Student: How can a nanobody cover greasy helical patches while also satisfying the charged side chains among them? That is the problem posed by this site on a PRD domain-containing protein from Bacillaceae.

Target: MTTIKERLDILKAGDVISSEASTIAEQAVQRLSSQTQKPLPQNKVEMFVTHLASALTRISRRNSIDAPPGELISEIEKSDLLQVAKREISWIQSNWAEEIPQSEIAFLKIHYVSIFQEIKKEEI

Starting nanobody: QLQLVESGGGLVQAGGSMRLSCAASGTISKYELGWHRQAPGKQRELVAKILLNYPDYDDSVKGRFTISRDNTKNTVYLQMNSLKVEDTAVYYCAAADLSYGPFEYWGQGTQVTVSS

This is the structural model for those sequences.
Amino acid sequence: MTTIKERLDILKAGDVISSEASTIAEQAVQRLSSQTQKPLPQNKVEMFVTHLASALTRISRRNSIDAPPGELISEIEKSDLLQVAKREISWIQSNWAEEIPQSEIAFLKIHYVSIFQEIKKEEI
Amino acid sequence: QLQLVESGGGLVQAGGSMRLSCAASGTISKYELGWHRQAPGKQRELVAKILLNYPDYDDSVKGRFTISRDNTKNTVYLQMNSLKVEDTAVYYCAAADLSYGPFEYWGQGTQVTVSS
């Protein structure tokens, strides 16, 4: 299986993502790894890292996307894991020059909550 | 929005070869493309995927199957060699928008039956 680093390098070489976005996305995955002793859920992390790098690249290129469905946003806003997700998103914002739009923040919350749910499930 | 249609399935003897094709209704250049399969009574499983021009394979098919894409024809292929009875399944073409991540678009599937 292709590693997360290899995946980001492929996307960068294809100009799908910027070098700067690739760096932040890799660091975000490293932060996830530091929060558990178990392997991260590979498929969920691949989706997350690809989306994050693409989102940061869109922001720097002044492109926008529509927010996720309102029902999904409502579900995520009720999660016990929302505060942990917000902490990680705050770190991303602190390390990115442009303001991250709310539509992108909503997608990031969905990804982080999904990953943290899987990590918490495996701890039982 | 993106529609995917598989073709090329059928009956083949063990040890034989078969090529599956997947025609897309639109531009595929911004998608990661993949083939999944579902054998009777089993969950759908990833067989192969291709990110830009870089393929990745399940261990059970490495060295026997080759995924490829032709962005000018909006088509993705799966060349299957040295087929085994355990490769019998419905094969599904799938696409994931690189901006969003998950495989969101699926074909209806094509049956591959490998007889001993």
């Amino acid at each position: 299986m292709t590693t997360i680093k290899e995946r980001l390098d492929i996307l960068k070489a294809g100009d799908v993502i910027s070098s700067e976005a690739s760096t932040i996305a890799e660091q975000a995955v490293q932060r996830l790894s530091s929060q558990t002793q178990k392997p991260l859920p590979q498929n969920k992390v691949e989706m997350f890292v690809t989306h994050l790098a693409s989102a940061l690249t869109r922001i720097s290129r002044r492109n926008s996307i529509d927010a996720p469905p309102g029902e999904l946003i409502s579900e995520i806003e009720k999660s016990d894991l929302l505060q942990v997700a917000k902490r990680e998103i705050s770190w991303i914002q602190s390390n990115w020059a442009e303001e991250i739009p709310q539509s992108e923040i909503a997608f990031l919350k969905i990804h982080y909550v999904s990953i943290f749910q899987e990590i918490k499930k495996e701890e039982i | 929005q993106l529609q995917l249609v598989e073709s090329g399935g059928g009956l083949v003897q063990a040890g034989g070869s078969m090529r599956l094709s997947c025609a897309a209704s639109g531009t595929i250049s911004k998608y990661e493309l993949g083939w999944h399969r579902q054998a009777p009574g089993k969950q759908r499983e990833l067989v192969a995927k291709i990110l830009l021009n870089y393929p990745d394979y399940d261990d059970s098919v490495k060295g026997r199957f080759t995924i490829s894409r032709d962005n000018t024809k909006n088509t993705v292929y799966l060349q299957m060699n040295s087929l085994k009875v355990e490769d019998t399944a419905v094969y599904y073409c799938a696409a994931a928008d690189l901006s969003y991540g998950p495989f969101e678009y699926w074909g209806q599937g094509t049956q591959v039956t490998v007889s001993s």

Tutor: All structures and outcomes here are computed predictions, with no laboratory measurement behind them. Initially, binder Glu32 and Lys49 form salt bridges with target Arg7 and Glu46, respectively. The binder's CDR2 loop gathers around target Ile10, while CDR3 reaches target His51, Arg58 and Phe107. Each round is compared with the reference, the best design so far.

Student: What does Tyr100Thr do in CDR3?

Tutor: It ranks about the same, so tyrosine stays. Threonine keeps the backbone hydrogen bond to target His51 and rests against that residue, giving up the ring's contacts with target Ile65 and Phe107.

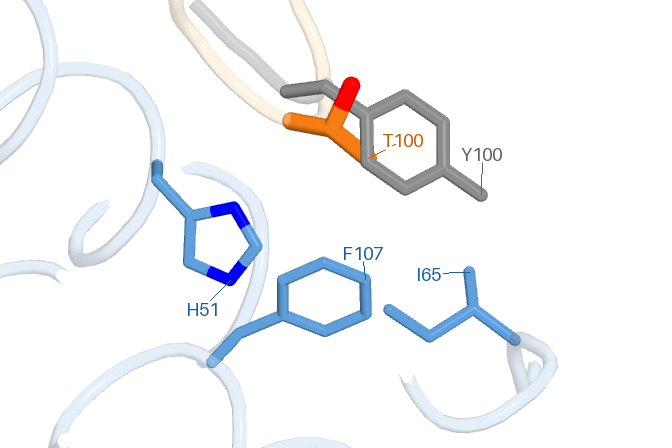
Tyr100Thr near target His51, Ile65 and Phe107, with the old side chain gray, the new one orange and target residues blue. Only one of the repeated predictions is pictured each time, with dashes for its possible hydrogen bonds; only those that persist from model to model count as bonds in the text.

Student: And Phe103Tyr, further along that loop?

Tutor: The predicted effect is neutral, and the reference stands. Phenylalanine has no steady contact, whereas tyrosine meets target Pro69, Leu72 and Phe107. The added contacts leave the unchanged ranking unexplained.

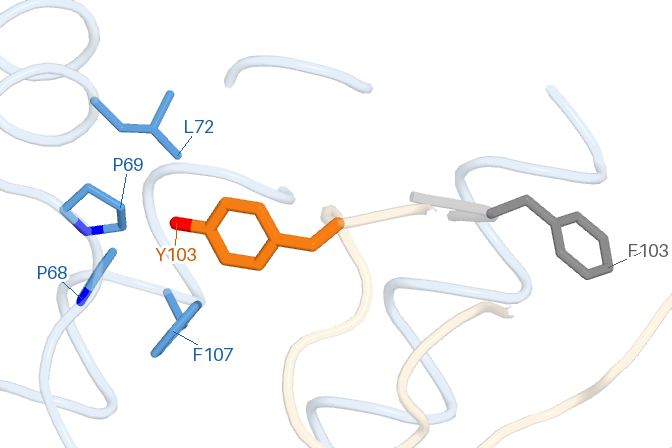
Phe103Tyr near target Pro69, Leu72 and Phe107, with the old binder superimposed on the new pose.

Student: What about adding a charge to CDR3 with Ser99Asp?

Tutor: The modelled interface improves, and Asp99 enters the reference. Serine's hydrogen bond to target Arg58 becomes a salt bridge, and a backbone hydrogen bond to target His51 shifts from binder Tyr100 to Asp99. A negative carboxylate probably suits the positive arginine better than a neutral hydroxyl does.

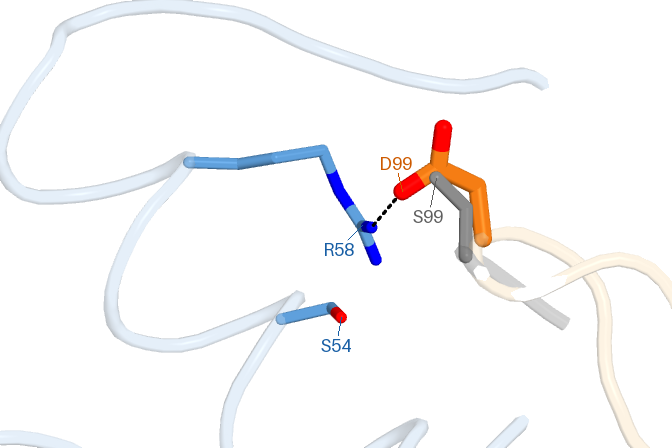
Ser99Asp beside target Ser54 and Arg58.

Student: How does Asp99Leu compare?

Tutor: It ranks worse. Leucine keeps the backbone bond to target His51 but cannot pair with target Arg58, supporting the idea that the charge matters.

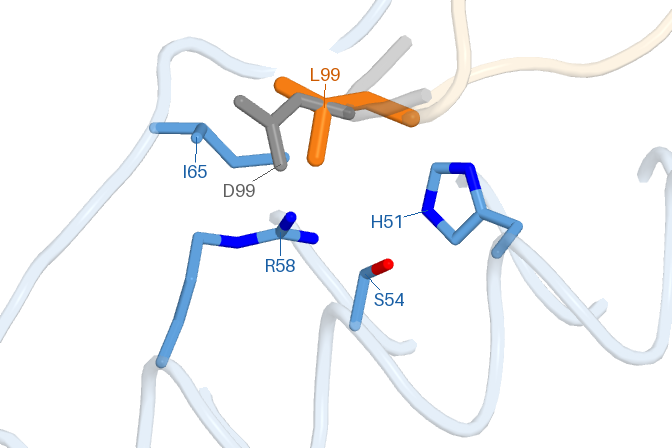
Asp99Leu among target His51, Ser54, Arg58 and Ile65.

Student: What does Tyr100Thr do with Asp99 present?

Tutor: Here the predicted effect is negative. Threonine only grazes target His51, losing the packing against target Ile65 and Phe107. Binder Pro102 and Phe103 also leave target Phe107, suggesting that the ring supports this version of the loop.

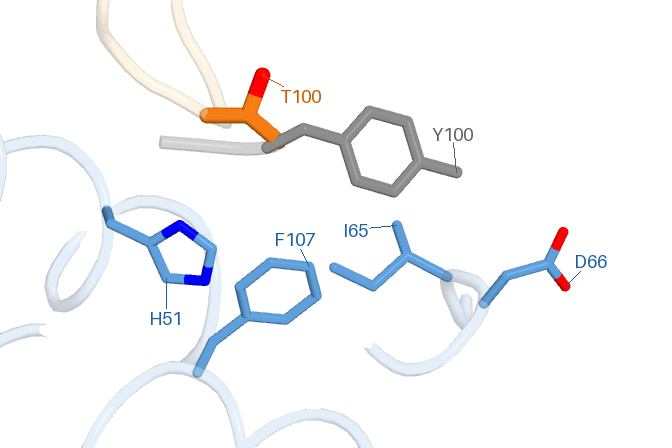
Tyr100Thr near target His51, Ile65 and Phe107.

Student: Suppose Leu98Asn, Asp99His and Phe103Val come together?

Tutor: The design ranks far worse and cannot be placed reliably. The substitutions remove side chains that meet target Thr50, Arg58, Leu72 and Phe107, but the blame cannot be assigned to any one.

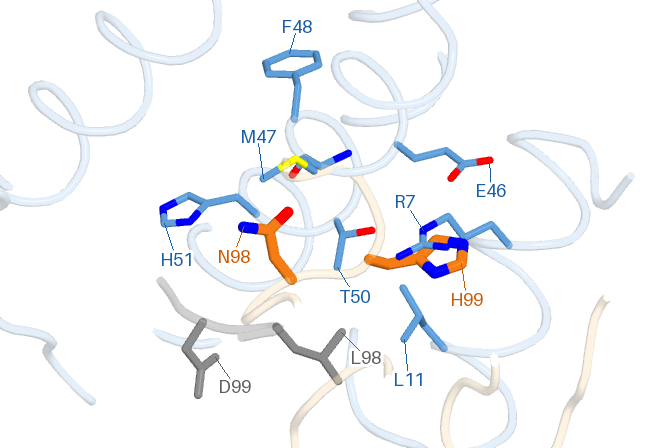
Leu98Asn and Asp99His overlaid on the earlier pose, near target Met47, Thr50 and His51.

Student: In CDR2, what comes of Tyr54Phe?

Tutor: The ranking hardly moves, and tyrosine is retained. Either ring lies against target Ile10, so the hydroxyl appears dispensable.

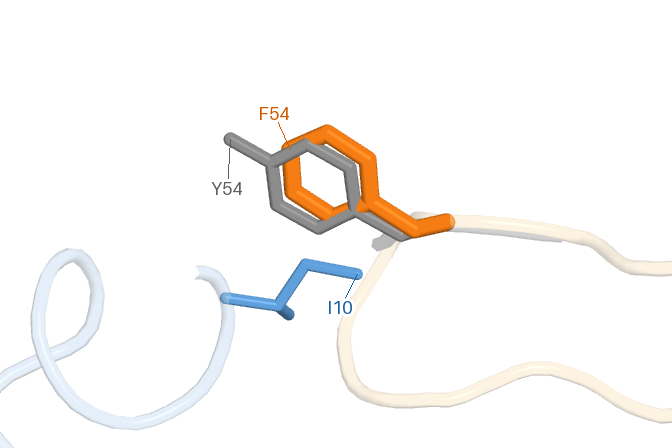
Tyr54Phe beside target Ile10.

Student: And nearby Asp56Ser?

Tutor: The predicted effect is neutral, so aspartate stays. It packs against target Met1 and Thr2 and hydrogen-bonds to the latter, while serine only brushes them. These contacts at the chain's end may contribute little.

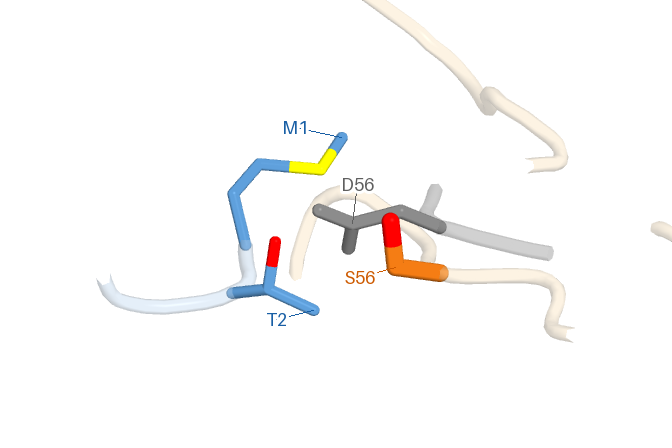
Asp56Ser beside target Met1 and Thr2.

Student: What happens with Leu51Trp, also in CDR2?

Tutor: The modelled interface deteriorates sharply. Leucine nestles against target Arg7, Ile10 and Leu11, whereas the variant has no dependable placement. The bulky indole probably does not fit there.

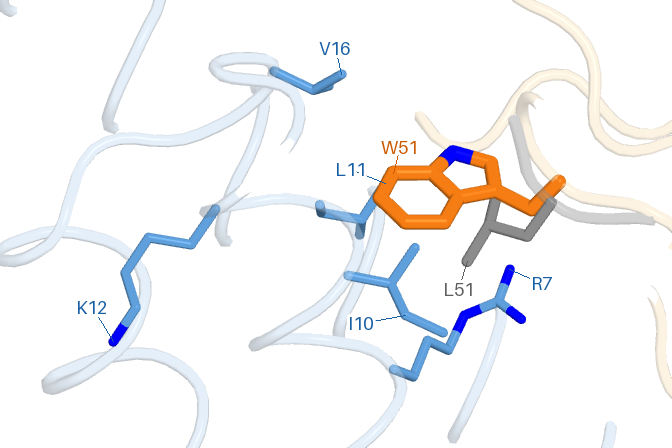
Leu51Trp overlaid on the earlier pose, near target Arg7, Ile10 and Leu11.

Student: How about Tyr100Trp?

Tutor: That ranks worse. Tryptophan keeps target Phe107 but loses target Ile65, and binder Gly101 loses its backbone bond to target His51. The larger ring may displace its neighbours.

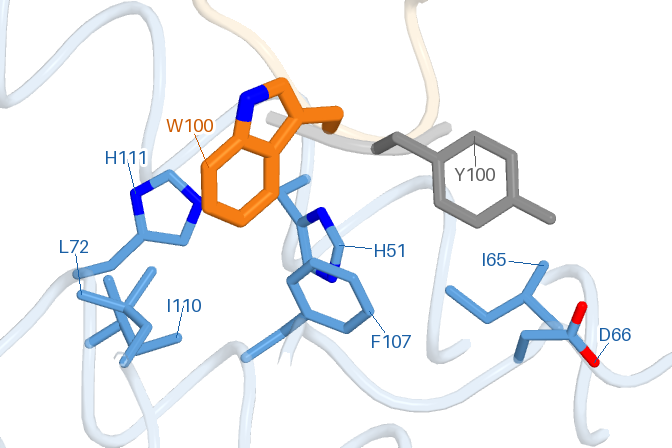
Tyr100Trp near target His51, Ile65 and Phe107.

Student: What of Leu51Tyr, Tyr54Trp and Asp56Gly in one round?

Tutor: The predicted effect is strongly negative. The original residues cover target Met1, Thr2, Arg7, Ile10 and Leu11; the variant's position is uncertain. Crowding at binder position 51 would echo Leu51Trp, though this round cannot isolate it.

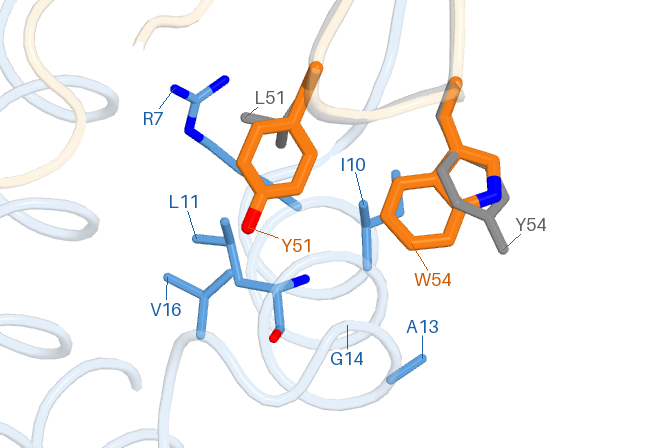
Leu51Tyr and Tyr54Trp overlaid on the earlier pose, near target Arg7, Ile10 and Leu11.

Student: And Glu32Trp, in CDR1?

Tutor: It ranks far worse, with no trustworthy arrangement of the complex. Tryptophan cannot replace glutamate's salt bridge to target Arg7, so lost charge, added bulk or both could be responsible.

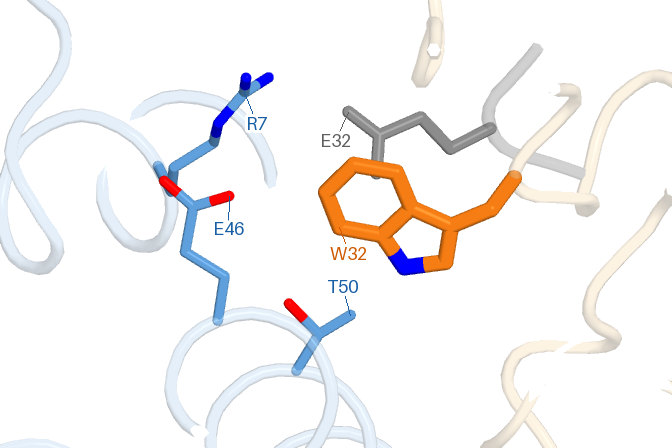
Glu32Trp near target Arg7, Glu46 and Thr50.

Student: Does Leu52Val in CDR2 change anything?

Tutor: The modelled interface deteriorates. Leucine touches target Val16, while the shorter valine meets target Ile10 instead, and CDR3 loses contacts with target Met47, His51 and His111. Reach may matter as well as greasiness.

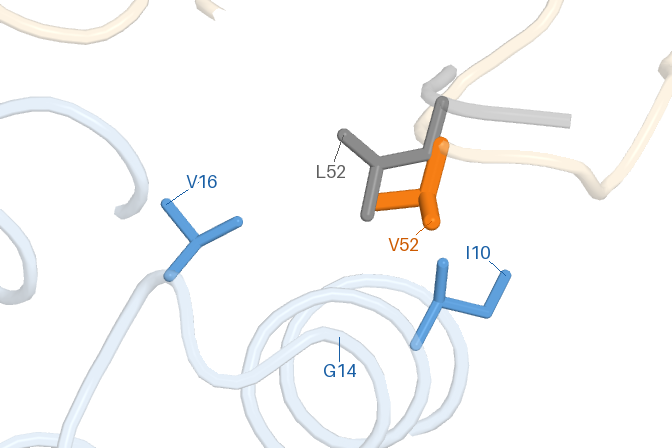
Leu52Val near target Ile10, Gly14 and Val16.

Student: What about combining Leu52Asn, Tyr100Val and Phe103Arg?

Tutor: Together they rank far worse. Valine retains target Phe107 but loses Ile65, asparagine only skims target Leu11 and Val16, and arginine abandons target Leu72 and Phe107. Polar groups plausibly suit these nonpolar patches poorly, but the individual effects are unresolved.

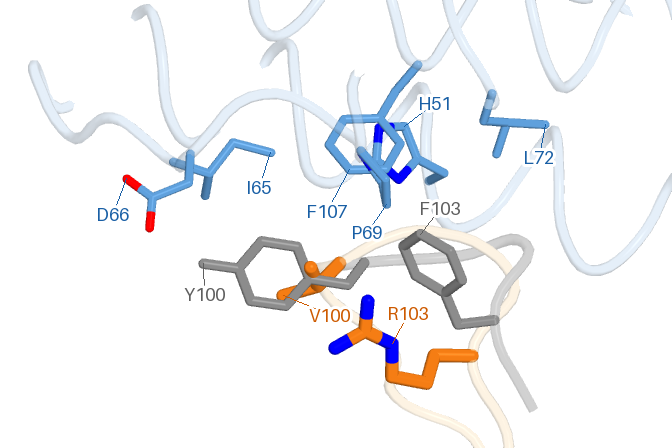
Tyr100Val and Phe103Arg near target Ile65, Leu72 and Phe107.

Student: And combining Ala96Ile, Pro102Phe and Phe103Tyr in CDR3?

Tutor: The predicted effect is positive, and all three join Asp99 in the reference. Where proline meets target Phe107 and His111, the new Phe102 meets target Leu72 and Ile110. Binder Tyr103 keeps target Phe107, while position 96 still lacks steady contact. Better coverage of the hydrophobic patch is a reasonable explanation, although the credit belongs to the set.

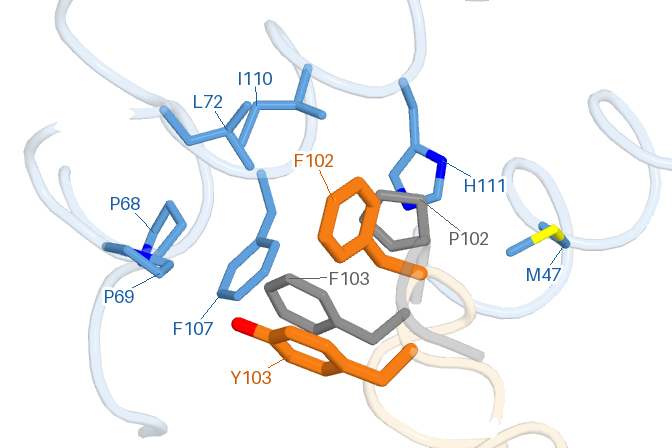
Pro102Phe and Phe103Tyr near target Leu72, Phe107, Ile110 and His111.

Student: How does Leu52Thr fare?

Tutor: It ranks worse. Leucine sits against target Ile10 and Val16, which the shorter, more polar threonine scarcely reaches. As with valine, length seems to count.

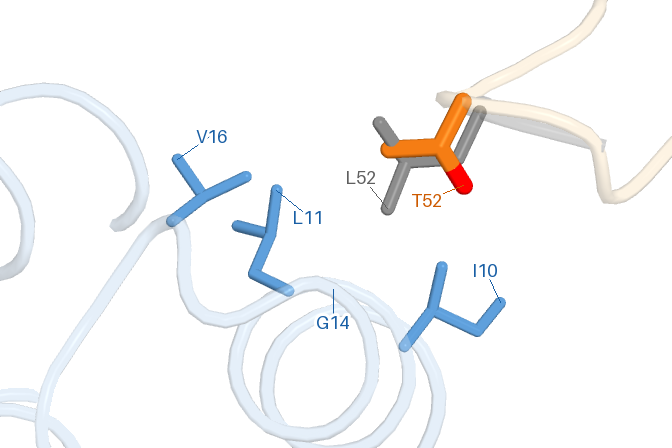
Leu52Thr near target Ile10, Leu11 and Val16.

Student: What does Tyr100Thr do on this reference?

Tutor: The modelled interface improves greatly, and Thr100 is carried forward. Threonine keeps the packing against target Phe107 and a backbone hydrogen bond to target His111, while letting go of target His51 and Ile65. Binder Ile96 now reaches target Met47.

Those contacts alone do not explain so large a gain. The same substitution is neutral in the starting design and negative with Asp99 alone, so perhaps a smaller residue lets the loop settle only once positions 96, 102 and 103 have changed.

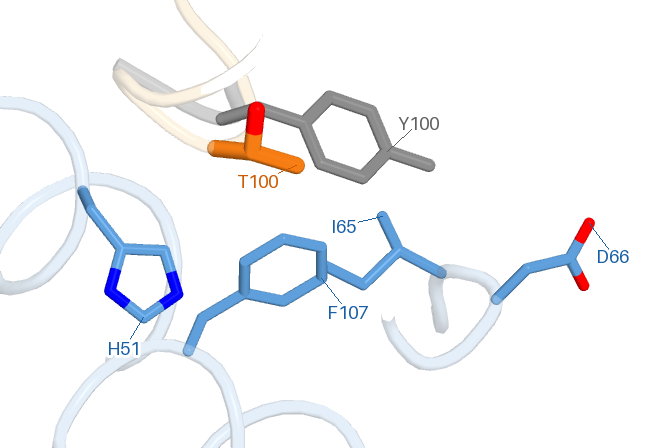
Tyr100Thr near target His51, Ile65 and Phe107.

Student: And Tyr103Leu?

Tutor: The predicted effect is strongly negative, so tyrosine stays. Its ring lies against target Pro69 and Phe107, whereas leucine finds no lasting contact. A flat aromatic face probably matches those rings better than a branched chain does.

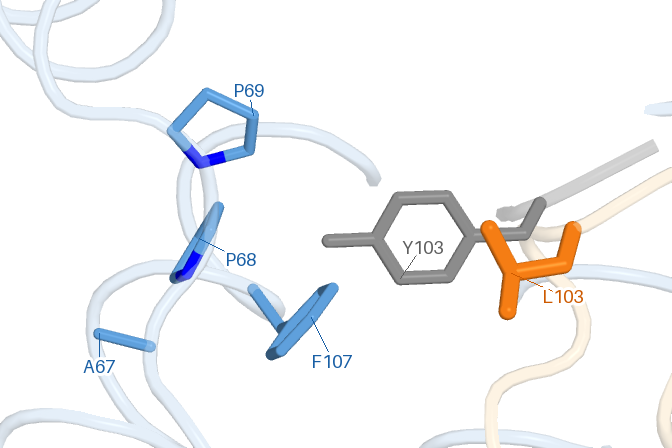
Tyr103Leu near target Pro68, Pro69 and Phe107.

Student: Which design is best overall?

Tutor: The one carrying Ala96Ile, Ser99Asp, Tyr100Thr, Pro102Phe and Phe103Tyr. It ranks far better than the start, and its interface is predicted with confidence.

Final nanobody: QLQLVESGGGLVQAGGSMRLSCAASGTISKYELGWHRQAPGKQRELVAKILLNYPDYDDSVKGRFTISRDNTKNTVYLQMNSLKVEDTAVYYCAAIDLDTGFYEYWGQGTQVTVSS

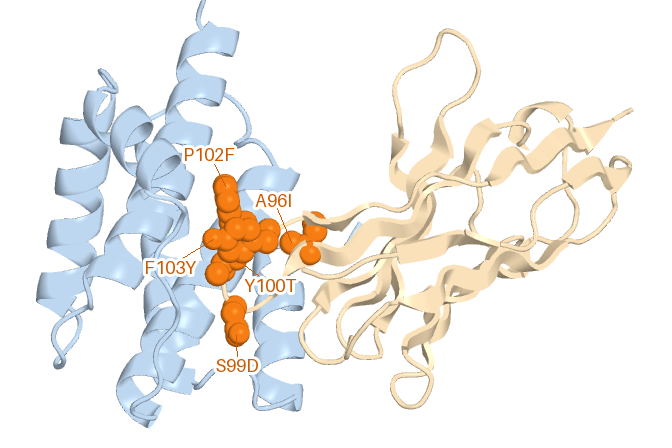
The final complex, with the target pale blue, the binder pale orange and side chains that differ from the start as orange spheres.

Student: So what does this target want from a binder?

Tutor: The predictions favor acidic partners for its arginines: binder Glu32 for target Arg7, and binder Asp99 for target Arg58. They favor leucines at binder positions 51 and 52, against target Ile10, Leu11 and Val16. In CDR3, they favor aromatic Phe102 and Tyr103 over target Pro69, Leu72, Phe107 and Ile110, accompanied by binder Ile96 and, in that setting, the small Thr100. Binder positions 54 and 56 tolerate the modest single substitutions tried.

The things to avoid in the binder appear to be bulky rings at 32 and 51, shorter side chains at 52, losing the charge at 99 and losing the ring at 103. Position 100 needs a side chain chosen together with the rest of its loop.